# Design review of a nanobody against a Russulaceae GAF domain-containing protein

The target is a GAF domain-containing protein from Russulaceae.

Target sequence: MSYTPELLIDGYISQSFSPNSAEEYLHHLLKTNQSGMNQSCQTLLKPDGSGVLFAVRTIPENLSTTPFTQDRDGRPLWLLDYSIVRTGTVIPQALWSPDNATDHRNHVAEAILQMPIFFMQKNGILGLSLNDAINGRCQTLRDARMLAQLGGKTTTHIRIAWPGYNVFKRQVQIRDESPAKNPITIGKFAHHIGRSIEAFLRNLTPNQTRRAEFDRWTIGQGGINPIDIKIIGIIHVSAGSWMPILQLYDVWIF

Starting nanobody (VHH) sequence: QVQLQESGGGLVQPGGSLRLSCAASGFTLGYFEMSWVRQAPGEGREWVSSIYWGNGLIFYAKSVKGRFTIARDNVKNTLYLLMDSLKSDDTAVYYCAKIDYIFNKEEVSWGQGTQVTVSS

In silico complex, binder last:
Amino acid sequence: MSYTPELLIDGYISQSFSPNSAEEYLHHLLKTNQSGMNQSCQTLLKPDGSGVLFAVRTIPENLSTTPFTQDRDGRPLWLLDYSIVRTGTVIPQALWSPDNATDHRNHVAEAILQMPIFFMQKNGILGLSLNDAINGRCQTLRDARMLAQLGGKTTTHIRIAWPGYNVFKRQVQIRDESPAKNPITIGKFAHHIGRSIEAFLRNLTPNQTRRAEFDRWTIGQGGINPIDIKIIGIIHVSAGSWMPILQLYDVWIF
Amino acid sequence: QVQLQESGGGLVQPGGSLRLSCAASGFTLGYFEMSWVRQAPGEGREWVSSIYWGNGLIFYAKSVKGRFTIARDNVKNTLYLLMDSLKSDDTAVYYCAKIDYIFNKEEVSWGQGTQVTVSS
């Protein structure tokens, strides 16, 4: 029988971007990573239910990392999502889509989306503190020295859609200056993400039209302390944009 | 179409209790952020409590924590707010809200509200 691709309702992607948007994102991710007609990408739950795996019959172009594991038939599997660790609130964000959708004659360009990147520590704890990311202290990440799979562009945007604030974006370099234009490492990308969130925090622009229902997401005095922010991972949402998955350290919004 | 119908409001003495209900139709309640928001006379809207999709993470405003309980019945597709130890400051119209995080925006759908009056 078919495995309905299991959006992990308590996963980081669903908790960050709501179940309906997360399901659409997952569908797009799988569709753009299929190779040839009649090949299928399948998702399956990890046996212990702690995450979602992505299996393909052939390795998609632009995947350079070793597969997370293999299924019973030897097919490579990549990690797509993790169940949230309930040590703090995941920040909800409206998933970004290119403005081309405002003209129905313009199709959103079907970019090949790269796999989600999760920042796993060497000690098995998921996430990187914002402070470590800002200061480039990313060497504790298990994959810090691996080249990041960020697609073929030389730059991208980091986008943050924090509730109650206008959407923020910042351009970052994702290839080095060598003649080969090599991808940056996962550690360097984490540093760029940290600096992008720092820039967001220095340029907060509250959204005045929705204040009451989003008051609990206020950043700063009387609200959320930026020191409590943890970067869990990041997802590729369009050809030129990525959105971080953010969780608060041991803070629940009450 | 999406509809939210609040009920259960009324007049109650200080220290009393009420249970508000919000019957949802046109959508599956457990797939969205659901909130109670209140508006006292002459004041802006004040967030009271939220319950999230999935396993139902629950949040309360400081002013009601320990006195109010949000609950969800997915079989009846109904959201509840159980209010105990009511104070005159709780007098307000109480609204049920569905919050949908869609591409590039948040959409909020509101009920029509139910009046709660706490007076002796």

All structures here are computer models, and the effects on binding are predicted from them rather than measured.

## The CDR2 and CDR3 loops

Step 1 puts F103K, N104L and E106Q into the binder's CDR3 (numbering runs sequentially along each chain). The starting design, which is the first incumbent, has no reliable placement on the target, so the old residues have no assignable contacts. The variant is predicted to bind worse and is dropped. Its own placement is also uncertain, leaving the result unexplained.

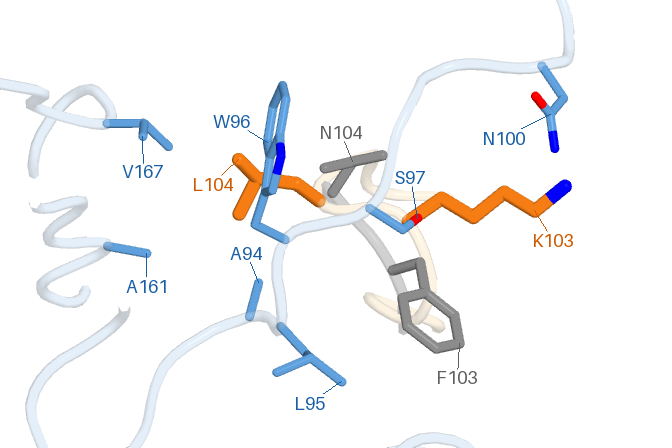
Binder mutations N104L and F103K with target A94, L95, W96 and S97, showing old side chains in gray, new ones in orange and target residues in blue. In every panel, a dashed line is a polar contact in that particular model; some don't hold up in repeat predictions, and the text doesn't count them.

Step 2 combines L57W in CDR2 with N104Y and E106N in CDR3, again without known contacts to begin from. The set is predicted to weaken binding. No dependable structure emerges to say why, and the starting design stays.

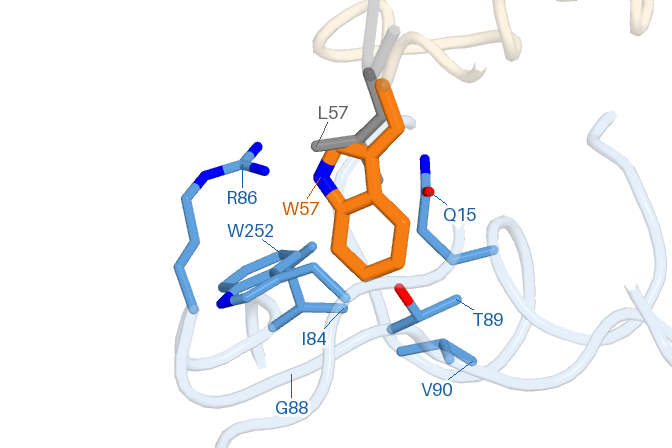
Binder mutation L57W with target I84, R86, T89 and W252.

Step 3 makes N55R in CDR2 and K105S in CDR3, where the original partners are likewise unknown. The pair is predicted to strengthen binding and becomes the incumbent, now with a defined position on the target. Binder R55 lies against target D10, forming a salt bridge and a backbone hydrogen bond, while binder S105 only grazes target A94. The charge pairing plausibly helps anchor CDR2 despite the nearby positive charge of target R86, although neither mutation is tested alone.

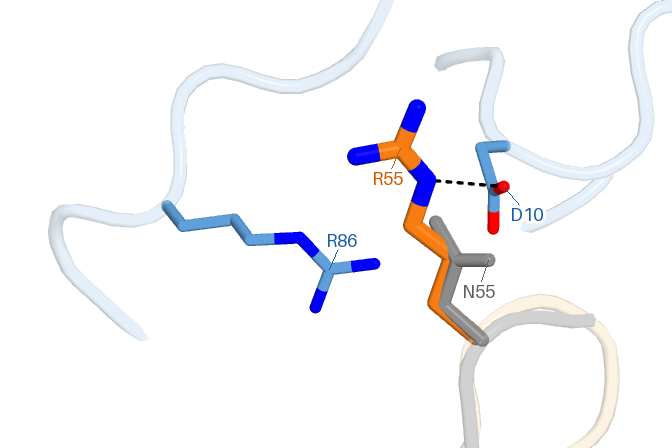
Binder mutation N55R with target D10 and R86.

## Aromatic contacts and the backbone of target L95 to S97

Step 4 introduces Y31Q in CDR1, along with Y52F and N104D. Binder Y31 rests on target I9, and binder Y52 on target W217. Binder N104 sits against target W96 and S97, hydrogen-bonds to the S97 backbone and pairs backbone to backbone with target L95. The mutations are predicted to diminish binding sharply and are discarded. The new contacts cannot be read reliably. Lost aromatic packing or a negative charge beside the target backbone could each contribute.

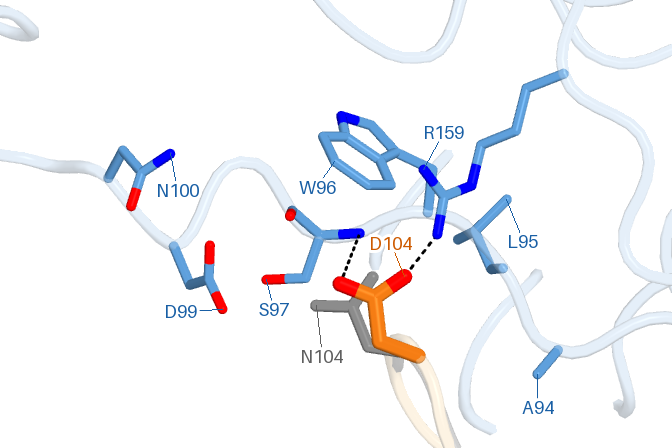
Binder mutation N104D with target L95, W96, S97 and D99.

Step 5 changes CDR2 through Y52D, W53Y and F59T. Binder Y52 contacts target W217, and binder F59 contacts target T89 and I253. Binder W53 covers target Q15, S18 and P19 and hydrogen-bonds to the backbone of target S14. This variant is predicted to bind far worse, so the incumbent stands. No clear binding arrangement remains, perhaps because so much aromatic surface is removed at once.

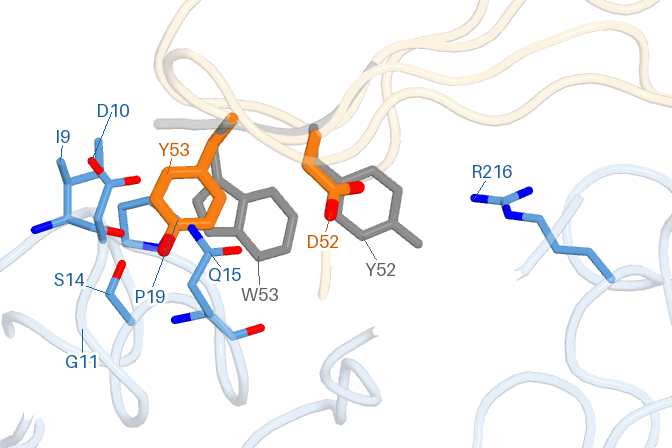
Binder mutations W53Y and Y52D, overlaid on the earlier design's pose, with target S14, Q15, P19 and R216.

Step 6 tries Y31L, S50W and E106M. In the incumbent, Y31 touches target I9, S50 hydrogen-bonds to target R216, and E106 leans on target F214. The combination is predicted to weaken binding and is set aside. The model cannot place it securely. Replacing a small hydrogen-bonding serine with a bulky tryptophan is one possible cause.

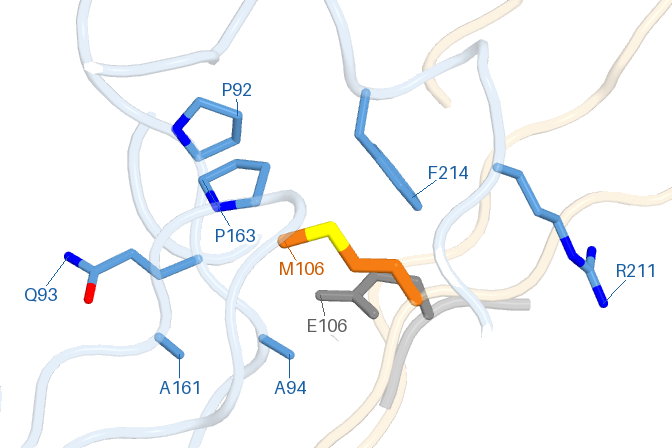
Binder mutation E106M with target A94, P163, R211 and F214.

Step 7 makes W53H alone, replacing the binder ring that spans target Q15, S18 and P19 and bonds to the S14 backbone. Histidine is predicted to diminish binding greatly, and tryptophan stays. The variant's contacts are uncertain, but a smaller, more polar ring probably cannot cover the same surface while reaching that backbone.

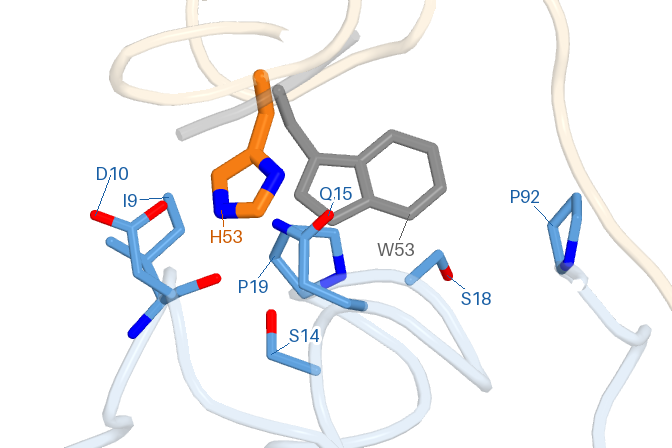
Binder mutation W53H, overlaid on the earlier design's pose, with target S14, Q15, S18 and P19.

Step 8 tests N104Q, lengthening the binder residue that lies along target L95, W96 and S97 by one methylene. The result is predicted to bind much worse and is not kept. It also lacks a trustworthy placement. Since the amide survives the mutation, the likely requirement is asparagine's particular reach toward the target backbone.

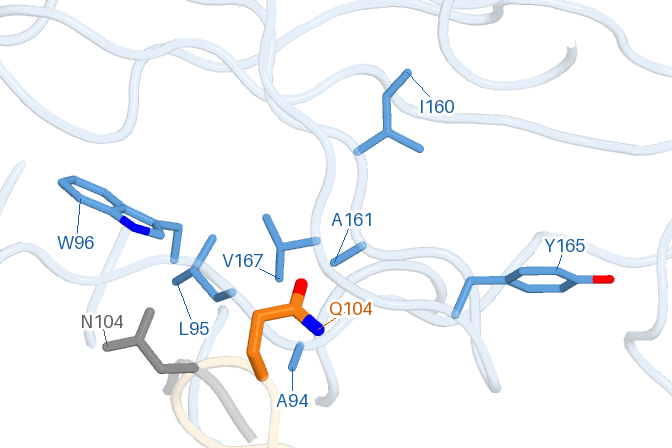
Binder mutation N104Q with target A94, L95, W96 and A161.

Step 9 groups L57R and I58K in CDR2 with F103I in CDR3. Binder L57 touches target W252, binder I58 has no consistent partner, and binder F103 lies against target S21, E24, L95 and S97. Together the mutations are predicted to weaken binding substantially, leaving the incumbent in place. The modelled complex is too uncertain to distinguish the effect of adjacent positive charges from that of the missing ring.

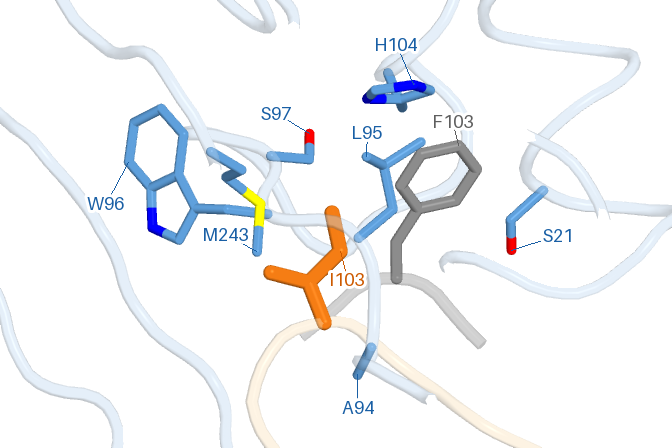
Binder mutation F103I, overlaid on the earlier design's pose, with target S21, L95, W96 and S97.

Step 10 applies W53F to the binder tryptophan that meets target S14, Q15, S18 and P19. With phenylalanine, the nanobody is predicted to bind far worse, and the mutation is dropped. No settled interface is available to inspect, but phenylalanine is smaller and has no side-chain hydrogen-bond donor. Taken with the histidine and tyrosine variants, this suggests the site needs both the breadth of the indole and the position of its NH.

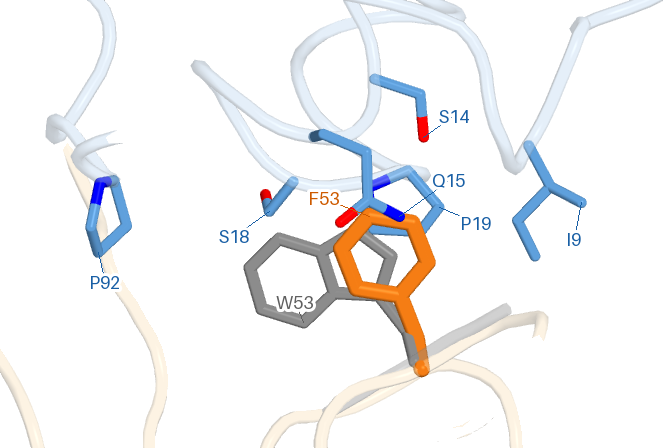
Binder mutation W53F, overlaid on the earlier design's pose, with target S14, Q15, S18 and P19.

Step 11 takes F103I by itself, removing the binder ring that contacts target S21, E24, L95 and S97. It is predicted to boost binding greatly and gives a new incumbent. Binder I103 keeps the packing against target L95 and S97, so a compact, branched side chain may simply fit this stretch better. By inference, the loss in step 9 arises from L57R, I58K or both.

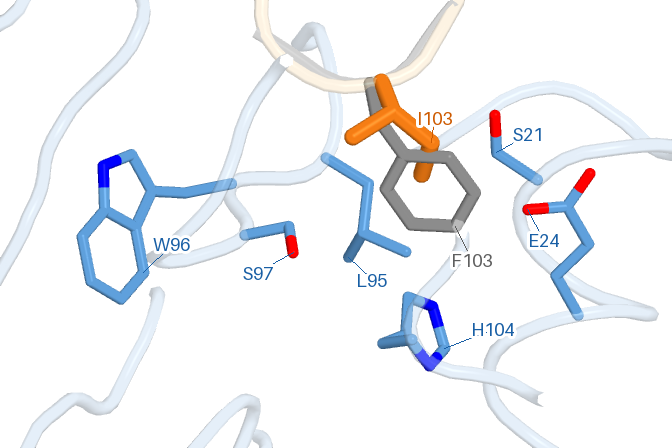
Binder mutation F103I with target S21, E24, L95 and S97.

## The patch around target F214 and the neighboring loops

Step 12 brings F32Y, I102A and E106I. Binder F32 only brushes target N20, binder I102 makes marginal contact with target S21, A94 and L95, and binder E106 rests on target F214. The set is predicted to strengthen binding, and all three carry forward.

Binder Y32 now hydrogen-bonds to target N20, A102 retains the same faint contacts, and I106 sits against target P163 as well as F214. Elsewhere, packing is lost between binder R55 and target R86, and between binder Y101 and target F214. The added hydroxyl and a nonpolar side chain on a nonpolar patch plausibly outweigh those losses, though their shares are unknown.

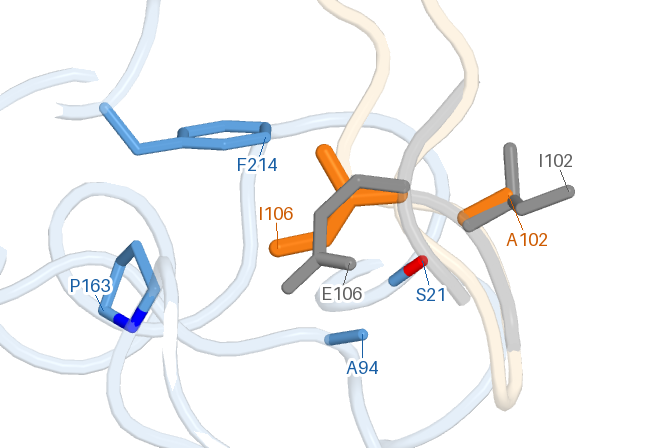
Binder mutations E106I and I102A with target S21, A94, P163 and F214.

Step 13 makes Y31L, L57Q and V108T. In this incumbent, Y31 skims target I9 and P19, L57 has no persistent contact, and V108 lies against target E213. The variant is predicted to bind better and takes over as incumbent.

Binder L31 lightly touches target P19, and binder Q57 settles against target W252. Binder T108 preserves valine's packing and adds hydrogen bonds to target R211 and E213, while binder I106 gains a backbone hydrogen bond to target R211. A hydroxyl on a valine-like shape seems well suited to these charged neighbors, but the gain belongs to the group.

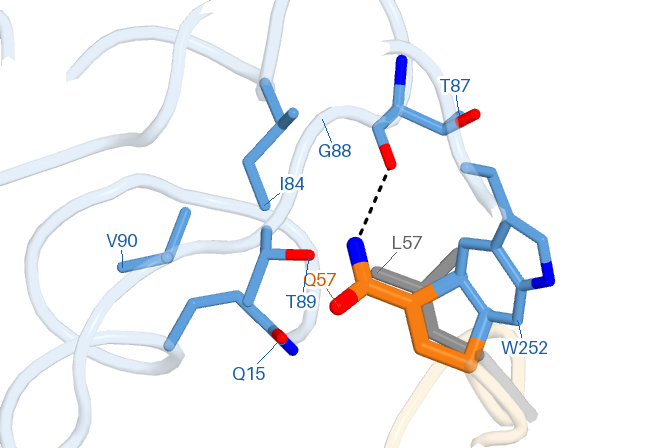
Binder mutation L57Q with target I84, G88, T89 and W252.

Step 14 tests I106M, at the binder residue that touches target P163 and F214 and makes a backbone hydrogen bond to target R211. The mutation is predicted to leave binding about the same, so isoleucine stays. Methionine keeps those interactions and also reaches target Q93 and A94. Its greater flexibility may offset the extra contact.

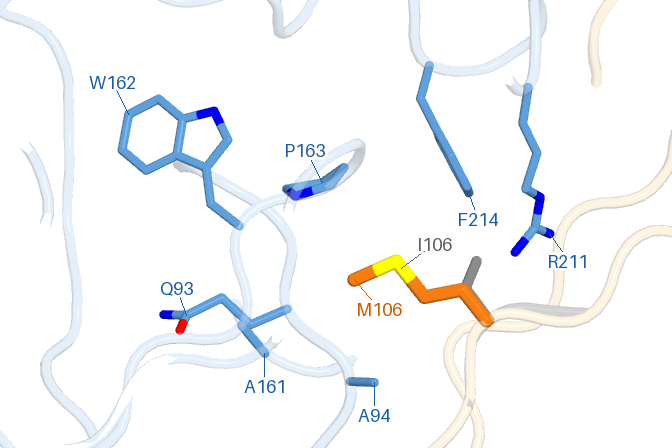
Binder mutation I106M with target Q93, A94, P163, R211 and F214.

## The whole interface

The best design is the incumbent from step 13, carrying Y31L, F32Y, N55R, L57Q, I102A, F103I, K105S, E106I and V108T. It is predicted to bind far better than the start, and its interface is modelled with confidence.

Final sequence: QVQLQESGGGLVQPGGSLRLSCAASGFTLGLYEMSWVRQAPGEGREWVSSIYWGRGQIFYAKSVKGRFTIARDNVKNTLYLLMDSLKSDDTAVYYCAKIDYAINSIETSWGQGTQVTVSS

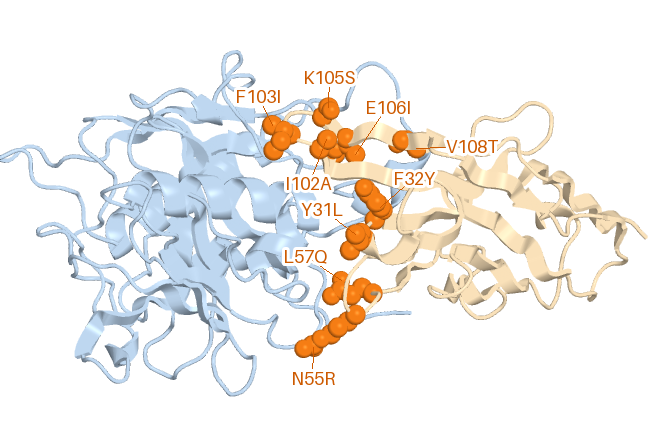
The final complex, with the target in pale blue, the binder in pale orange and side chains that differ from the start as orange spheres.

The predictions most clearly favor three binder residues, each supported by mutations made alone. These are tryptophan at 53 against target S14, Q15, S18 and P19, asparagine at 104 along target L95 to S97, and isoleucine rather than phenylalanine at 103. Position 106 accepts either isoleucine or methionine against target P163 and F214.

With less certainty, since they arrive in groups, the predictions favor arginine at 55 facing target D10, tyrosine at 32 facing target N20, glutamine at 57 beside target W252, and threonine at 108 near target R211 and E213. The modelled interface also rests on unchanged binder residues: Y52 on target W217, F59 on target T89 and R216, Y101 on target P92 and Q93, and framework V37, R45, W47 and W110 along target R210 to R216.

The predictions argue against smaller rings at binder position 53 and even a conservative replacement at 104. More tentatively, they disfavor bulk at 50, removing the rings at 52 and 59, and paired positive charges at 57 and 58.